Designing a minibinder for a mixed greasy and charged surface on a Psychrilyobacter methyltransferase

The problem with this site was that it asked for two kinds of chemistry at once. Part of it was an exposed strand edge with greasy side chains around it, which suited a binder strand laid alongside. Next to that ran a helix carrying both positive and negative charges, where a purely greasy partner would leave charges unanswered. A small binder had to satisfy both halves with very few residues.

The target was protein-L-isoaspartate O-methyltransferase from Psychrilyobacter, a member of an enzyme family that helps repair damaged aspartate and asparagine residues in proteins. The sequence used may be one domain of it.

Target sequence: MFEKIRKAMVENQLSYRGIKDPRVIAAFLEVERHLFVREEEIEFAYNDYPLPIGSGQTISQPYIVAYMMEKLKIEKDDIVLEVGTGSGYEAALISKIAKQVITLEVDSHLYSESKKKLKQLGYKNIEVLKKNGFEGYEKKAPYDAIIVSAAPVEIPKILMEQLKIGGRMILPLGGFSQQLIYIERNDTDKFSVTGLIYVRFVPMIK

The binder was a minibinder of 69 residues.

Starting design: MYYEVEPIEGTDDFVVEFYDDDDELIVRLTMNDRGLPKIIDIKDSEKFLELDIDEELVREVLERYREKR

Predicted complex (target, then binder):
């Protein structure tokens, strides 16, 4: 039932709109988004917009997640930090490509629910932690890639320091008018920043 | 803390350099005329982490750039 609708989402919302990375496409075909939404939202699971998941949070728009993952160019040997576990959907998608996903959630309910769901669904390369996302997670640093699913008002300097040299990070930046930005660590002390598309994410809370 | 702004000739970009009270460079940013950094060159990581470059400071920096160009 859902497999046909999920395939249509990938074709019409992702591939048709320019998402080309076969690893990203394969992840979206394999990960069952409807398992990550609330029961009352299941009929809308494959529409190209965010859905509420509780605690003032949403499961992100499929296109935006795919865009961010494609921009990050995640490789099979990458260790990826996600800030904002939310439903666990984005972590699940990344886990189909990366070696390991570390994902941080500050909200106790979302942390408990996502951790349980990912375990029940059989994901073995995702570590869910109850942590303030501004702190990152130094014990597993440095990371090949960092993805942030909430919008800080200024660039999160601690997360920048947790990137490998050659590592990259993507995040929405700003309050009212948010722009996705792409940050690459070029050397120990040097970073490049590229402005991308405009977006709307929930605020990143300290 | 204080900063110095220098327009980049032939572009709409500028450099802003943040210094501590001992005149030591903390960080050098290349920024566009909308206030988004393009290059972040950190000279003192500990002081950079404590430096509060918020929206108000960025607005002030942009005003200084416009005065100089």
């Amino acid at each position: 039932m859902f497999e046909k609708i999920r395939k249509a989402m990938v074709e019409n919302q992702l591939s048709y709109r320019g998402i080309k990375d076969p690893r990203v496409i394969a992840a979206f075909l394999e990960v069952e988004r409807h398992l990550f939404v609330r029961e009352e939202e299941i009929e809308f699971a494959y529409n190209d917009y965010p859905l509420p998941i509780g605690s003032g949070q949403t499961i992100s728009q499929p296109y935006i997640v795919a865009y961010m993952m494609e921009k990050l160019k995640i490789e099979k040997d990458d260790i990826v930090l996600e800030v904002g576990t939310g439903s666990g959907y984005e972590a699940a998608l990344i886990s189909k490509i990366a070696k390991q996903v570390i994902t941080l959630e500050v909200d106790s309910h979302l942390y408990s629910e996502s951790k349980k769901k990912l375990k029940q669904l059989g994901y073995k390369n995702i570590e869910v932690l109850k942590k303030n996302g501004f702190e990152g997670y130094e014990k597993k640093a440095p990371y090949d890639a960092i993805i942030v699913s909430a919008a800080p008002v200024e660039i999160p300097k601690i997360l920048m320091e947790q990137l490998k040299i050659g590592g990259r990070m993507i995040l929405p930046l700003g309050g009212f008018s948010q722009q996705l930005i792409y940050i690459e660590r070029n050397d120990t002390d040097k970073f490049s920043v590229t402005g991308l598309i405009y977006v709307r994410f929930v605020p990143m809370i300290k | 803390m204080y900063y110095e702004v220098e327009p980049i000739e032939g572009t709409d970009d500028f450099v802003v350099e943040f210094y501590d009270d001992d005149d030591e460079l903390i960080v050098r940013l290349t920024m566009n005329d909308r206030g988004l950094p393009k290059i972040i060159d950190i000279k003192d990581s500990e002081k950079f982490l404590e430096l509060d470059i918020d929206e108000e400071l960025v607005r002030e920096v942009l005003e200084r750039y416009r005065e100089k160009r």

Structures and outcomes alike were computed, and nobody has yet tested them at the bench.

In the starting model, binder strand residues K38, I40 and I42 paired backbone to backbone with target residues V193, F191 and D189. Binder L36 sat against target I181, and I40 reached target M160 and V193. On the binder's first helix, F48 and L49 lay against target K157, and the backbone of L51 hydrogen-bonded to that same lysine. One awkward spot was binder D52, close to target E154, negative beside negative. Each trial below was compared with the best design so far, the parent sequence.

The first trial made two edits, S45→L and D54→R. Binder S45, on the first helix, lightly touched target E161 and D189, while D54, in a loop, brushed E154. Predicted binding was far weaker, and the parent sequence stayed as it was. The model gave no reliable placement for the complex, so there were no new contacts to read. Leucine offers nothing to two acidic neighbors, which may have contributed, but the pair of edits could not be separated.

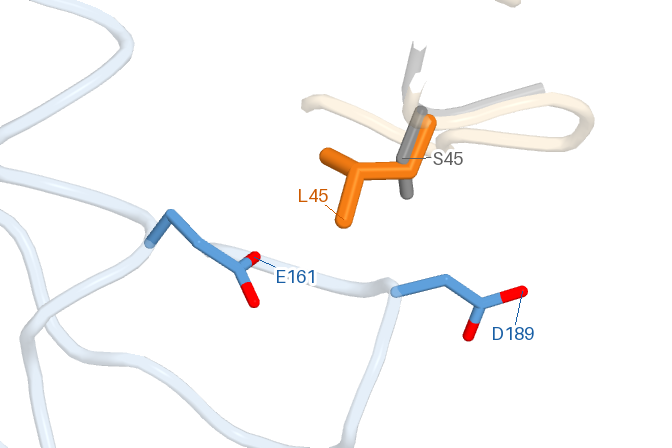
Close-up of S45→L, with the old side chain in gray, the new one in orange and target residues E161 and D189 in blue. These views use one predicted model apiece and draw its polar contacts as dashes; some don't hold up in repeat predictions, and the text doesn't count them.

The next trial paired F48→H with L51→I. F48 packed against target K157, and L51 held K157 through its backbone. The modelled interaction got much weaker, so neither edit was kept. Again the complex had no trustworthy arrangement. Histidine is smaller and more polar than phenylalanine, so a poorer greasy contact with the lysine's chain is one possible reason, though L51→I may have mattered too.

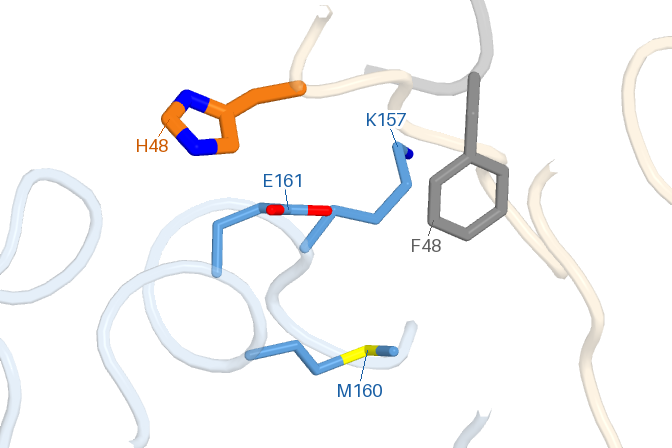
Close-up of F48→H, laid onto the earlier design's pose, with target residues K157, M160 and E161.

F48→M then tested that helix position alone. The residue being replaced was the same phenylalanine against target K157. The variant was predicted to bind far more weakly, and the parent sequence was retained. No dependable pose came out of the model. Methionine is greasy and fairly large, so the likelier loss was the aromatic ring, which can interact favorably with a positive charge.

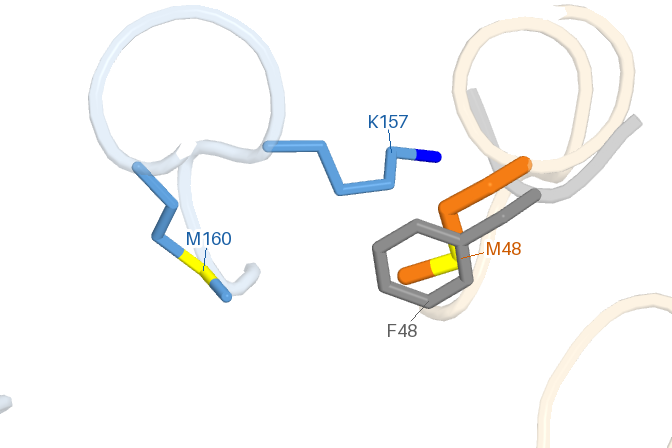
Close-up of F48→M, with target residues K157 and M160.

I39→F moved to the binder's strand, where I39 packed against target K190. Predicted binding was weaker, by a plain but not extreme margin, and isoleucine stayed. This time the model did place the complex: F39 had left K190 and sat against target S192 instead. The bulkier ring probably fitted less well here, trading a long lysine chain for a small polar side chain.

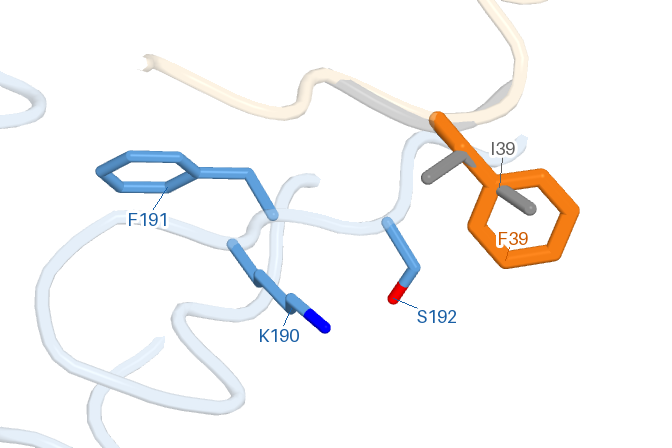
Close-up of I39→F, with target residues K190, F191 and S192.

Two greasy positions changed together in the next trial, L36→S and I42→K. L36, in the loop before the strand, lay on target I181. I42 packed on D189 and F191 and also paired with D189 through its backbone. The modelled interaction became much weaker, and the parent sequence was unchanged. No reliable contacts could be assigned. Both edits put polar groups where greasy ones had been, a likely cost beside I181 and F191, but their shares remained unknown.

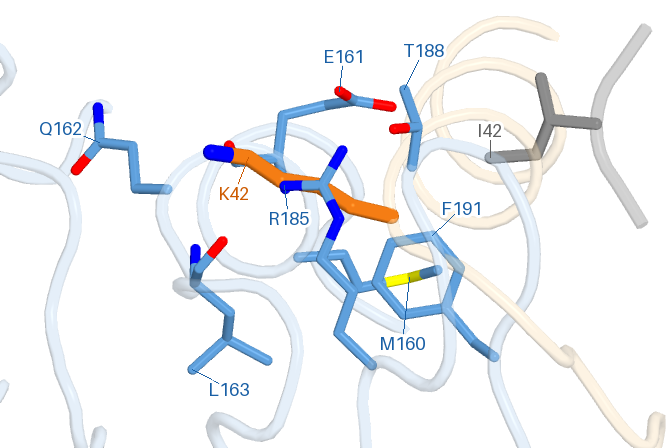

Close-up of I42→K, laid onto the earlier design's pose, with target residues including M160, E161, D-free neighbors R185 and T188, and F191.L36→E and S45→V came next. L36 still faced target I181, and S45 still made only slight contact with target E161 and D189. The pair was predicted to bind far more weakly, and was dropped. The model could not settle on a pose. A charged glutamate is poorly suited to a greasy isoleucine, and that is a reasonable suspicion, but S45→V was changed at the same time.



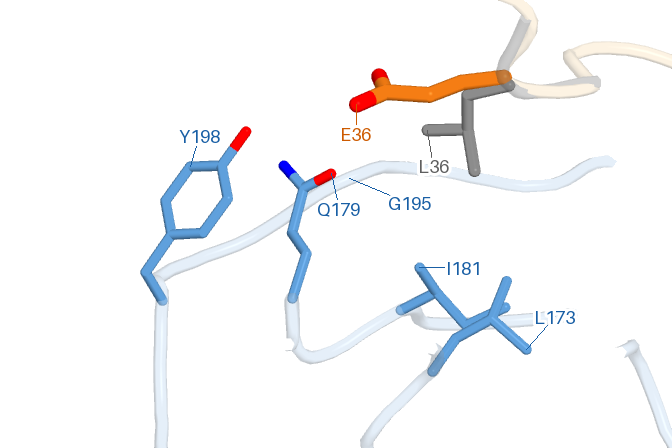
Close-up of L36→E, laid onto the earlier design's pose, with target residues L173, Q179, I181, G195 and Y198.

Another trial returned to S45, now with S45→K and D54→T. The old serine had its light contact with target E161 and D189, and the old aspartate its light contact with E154. Predicted binding was stronger, so both edits were carried forward into a new parent sequence. K45 packed on E161 and formed a salt bridge with it, while T54 still only grazed E154. Binder L49 lost its contact with target I158. Opposite charges meeting at E161 offer the simplest explanation, although removing a negative charge near E154 may also have helped.

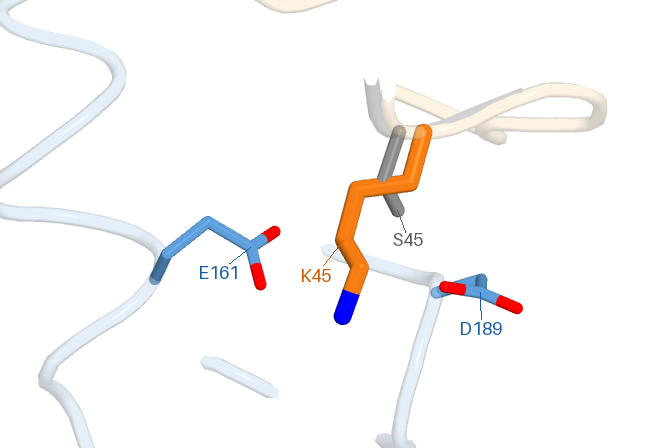
Close-up of S45→K, with target residues E161 and D189.

On that new parent, I42→N was combined with F48→R. I42 had its backbone pairing with target D189 and its packing on D189 and F191, and F48 had its place against K157. The modelled interaction was far weaker, and the parent sequence stood. No pose was reliable enough to describe. An arginine facing a lysine would set positive against positive, and this may have been part of the trouble, with the loss of a greasy residue at 42 as another candidate.

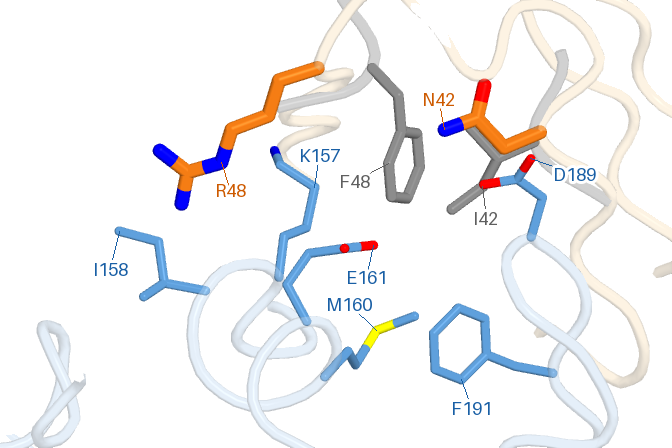
Close-up of I42→N and F48→R, laid onto the earlier design's pose, with target residues K157, I158, M160, E161, D189 and F191.

L36→A and D41→Q followed. In the current parent, L36 packed on both I181 and V193 of the target, and D41 lightly touched D189 and K190. Predicted binding dropped by a large margin, and neither edit was kept. A36 had no lasting contact with the target, and Q41 touched only D189. Binder P37 also lost target I155, and I42 lost its packing on D189, while L49 regained I158. Alanine is probably too short to fill leucine's place, though D41→Q was not ruled out as a cause.

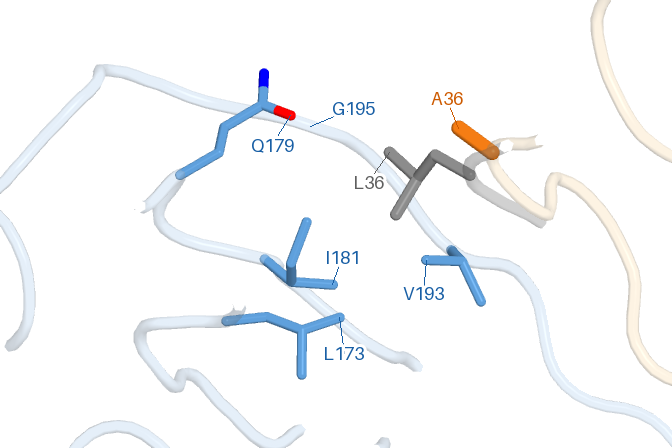
Close-up of L36→A, with target residues L173, Q179, I181, V193 and G195.

The helix was edited twice in the following trial, K45→R and F48→S. K45 held target E161 by packing and a salt bridge, and F48 packed on K157. The variant was predicted to bind more weakly, and the parent sequence was kept. R45 preserved the salt bridge but now lay near target R185, a like charge. S48 still touched K157 and gained a backbone hydrogen bond to it. Elsewhere, contacts were reshuffled, with L36 losing I181. The small serine gives K157 much less greasy surface, a likely weakness, but the arginine's part could not be isolated.

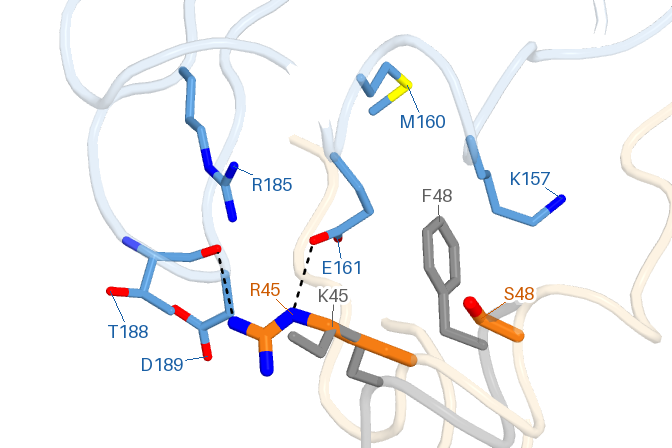
Close-up of K45→R and F48→S, with target residues K157, M160, E161, R185, T188 and D189.

F48→I and L49→A changed two neighbors that both packed on target K157. Predicted binding was much weaker, and the parent sequence went on unaltered. There was no reliable pose to compare. Isoleucine is greasy but has no aromatic ring, and alanine is small, so the lysine probably lost cover from both sides of the pair. Which loss counted for more was left open.

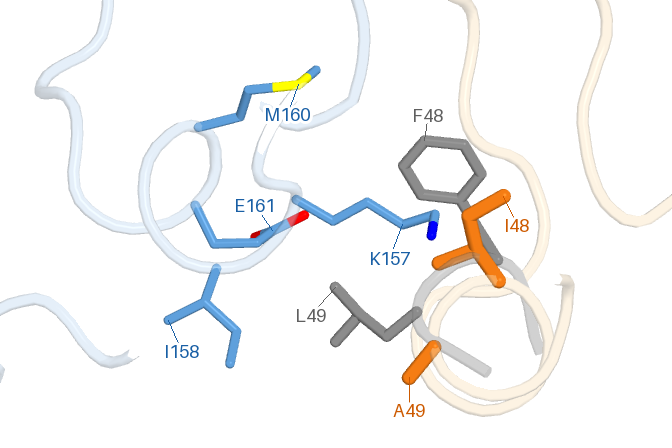
Close-up of F48→I and L49→A, with target residues K157, I158, M160 and E161.

E50→G was a single edit in the loop after the helix, where E50 had no lasting contact with the target. Predicted binding was essentially unchanged, and the glutamate stayed in the parent sequence. G50 made no lasting contact either. The one difference noted was that binder K45 came near target R185, a like charge. A residue facing away from the target would be expected to have little direct effect.

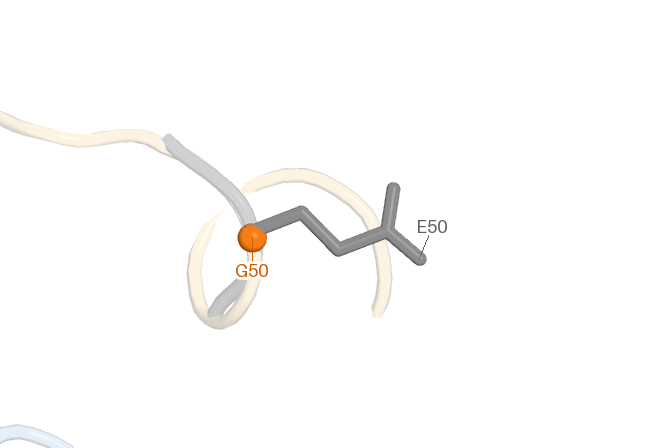
Close-up of E50→G, where no target residue is close enough to be drawn.

L36→F tested the loop position by itself, starting from the leucine that packed on target I181 and V193. The modelled interaction was weaker, and leucine remained. F36 kept I181 and picked up Q179, but lost V193, and binder P37 lost I155. The larger ring seems to have swapped a greasy neighbor for a polar one.

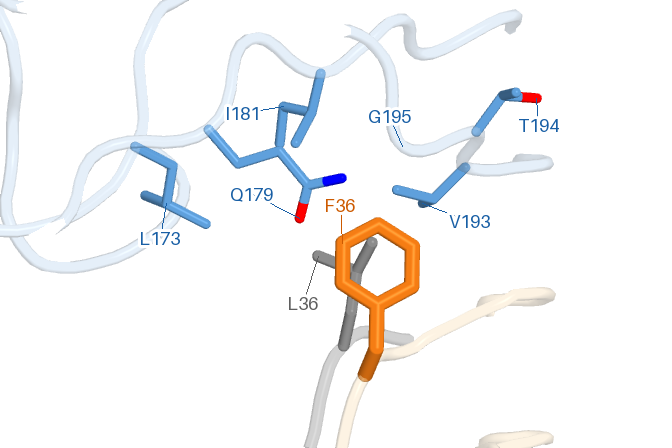
Close-up of L36→F, with target residues L173, Q179, I181, V193, T194 and G195.

L36→W put a still larger ring in the same place, against the same two target residues, I181 and V193. This variant was predicted to bind far more weakly, so the parent sequence kept its leucine. W36 touched L173, Q179 and I181, but not V193, and P37 shifted from I155 to V193. It touched more target residues than leucine had, so the number of contacts does not explain the result. Excess bulk that disturbed its surroundings is a plausible reason.

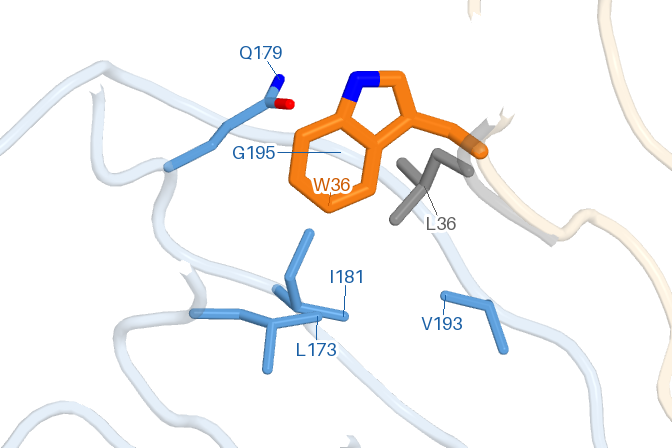
Close-up of L36→W, with target residues L173, Q179, I181, V193 and G195.

I53→L and E55→P went in together near the start of the binder's second helix. I53 lightly touched target E154, and E55 had slight contact with V153, G174 and G175. Predicted binding was stronger, and both edits joined the parent sequence. L53 still touched E154 only lightly, while P55 now packed on V153. Replacing a charged side chain with a greasy one beside valine may account for some of the gain, but the two edits were never tried apart.

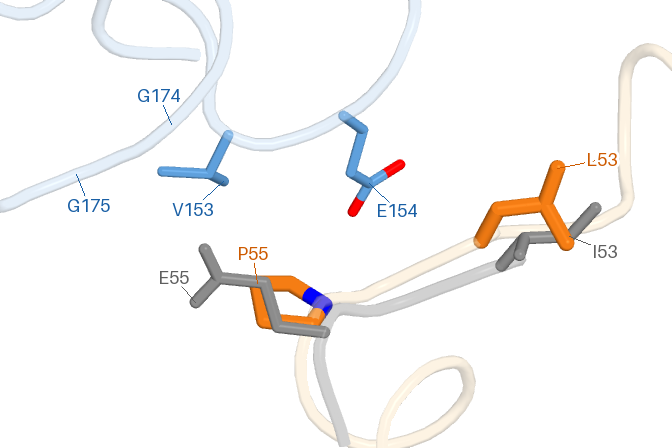
Close-up of E55→P and I53→L, with target residues V153, E154, G174 and G175.

F48→W came back to the helix position facing target K157, where the phenylalanine had been packing. The variant was predicted to bind more tightly, and tryptophan became part of the parent sequence. W48 packed on K157 and its backbone hydrogen-bonded to that lysine, as did the backbone of L49. Binder I40 lost its contact with M160. A larger aromatic surface against the lysine is the likely benefit. The backbone bond alone would not explain it, since S48 had one too in a weaker variant.

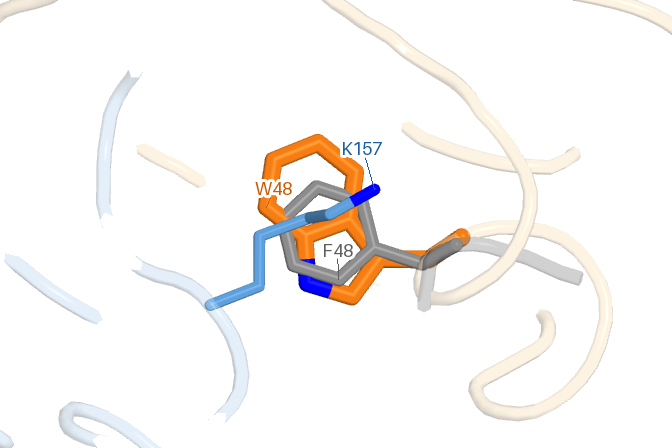
Close-up of F48→W, with target residue K157.

K45→S and W48→F changed two helix positions at once. K45 packed on target E161 and formed a salt bridge with it, with R185 as a like-charged neighbor. W48 had its packing and backbone hydrogen bond at K157. Predicted binding was far weaker, and the parent sequence was left intact. S45 only skimmed E161, and F48 packed on K157 without the backbone bond. I40 regained M160 and L49 regained I158, but L36 lost V193. Losing the salt bridge and some aromatic surface together fits the drop, without showing which mattered more.

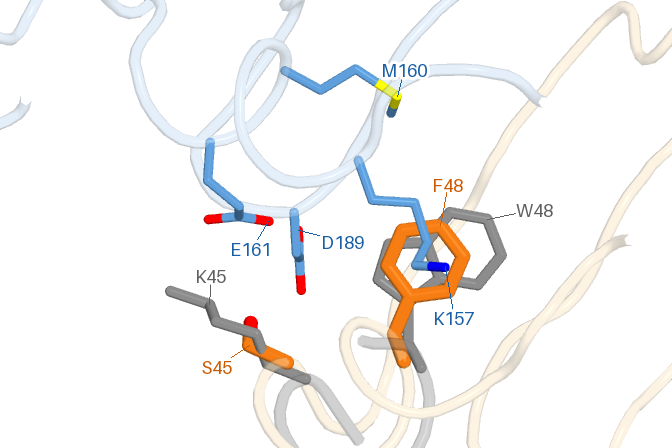
Close-up of K45→S and W48→F, with target residues K157, M160, E161 and D189.

That was the last trial. The best design was therefore the parent sequence carrying S45→K, D54→T, I53→L, E55→P and F48→W, and it was predicted to bind far more tightly than the starting design.

Final design: MYYEVEPIEGTDDFVVEFYDDDDELIVRLTMNDRGLPKIIDIKDKEKWLELDLTPELVREVLERYREKR

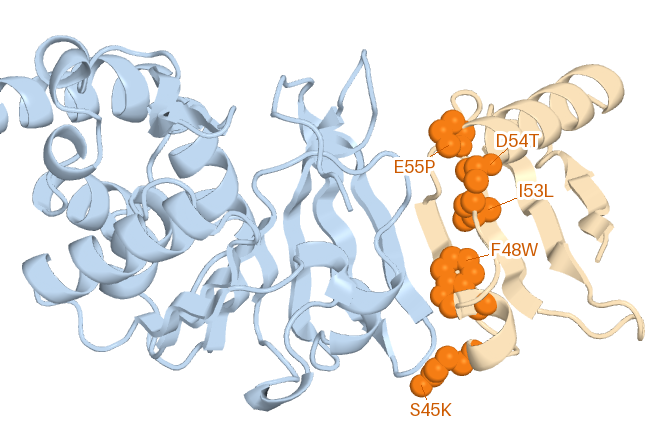
The whole final complex, with the target in pale blue, the binder in pale orange and the side chains that differ from the start as orange spheres.

What, then, did this target want from a binder? The predictions favored a strand laid along the target's edge, with the backbones of binder K38, I40 and I42 pairing with V193, F191 and D189. On that strand, they favored isoleucine over phenylalanine at 39. At 42 they favored keeping isoleucine, since lysine and asparagine both appeared in much weaker variants, though always alongside another edit.

At 36, a medium-sized greasy side chain did best, in reach of target I181 and V193. Phenylalanine and tryptophan were weaker on their own, and serine, glutamate and alanine appeared only in weaker pairs. The lesson is to fill that space without overfilling it.

At 45, facing target E161, the predictions favored a positive charge. Lysine came in with a gain, while leucine, valine and serine featured in losing pairs. Arginine kept the salt bridge, but its own effect stayed unclear, and nearby R185 is a reason for care.

At 48, over target K157, a large aromatic side chain was favored, tryptophan above phenylalanine. Methionine was much weaker by itself, and histidine, arginine, serine and isoleucine all came in weaker pairs. Leucine at 49 supported the same lysine and is worth keeping, though its replacement was never tested alone.

Near target V153 and E154, proline at 55 and leucine at 53 were favored as a pair, and threonine at 54 arrived with K45, so their separate merits are unknown. Position 50 had no lasting contact and seemed free to vary. The things to avoid, on these predictions, are polar or oversized side chains at 36, greasy ones facing E161, and small or non-aromatic ones over K157.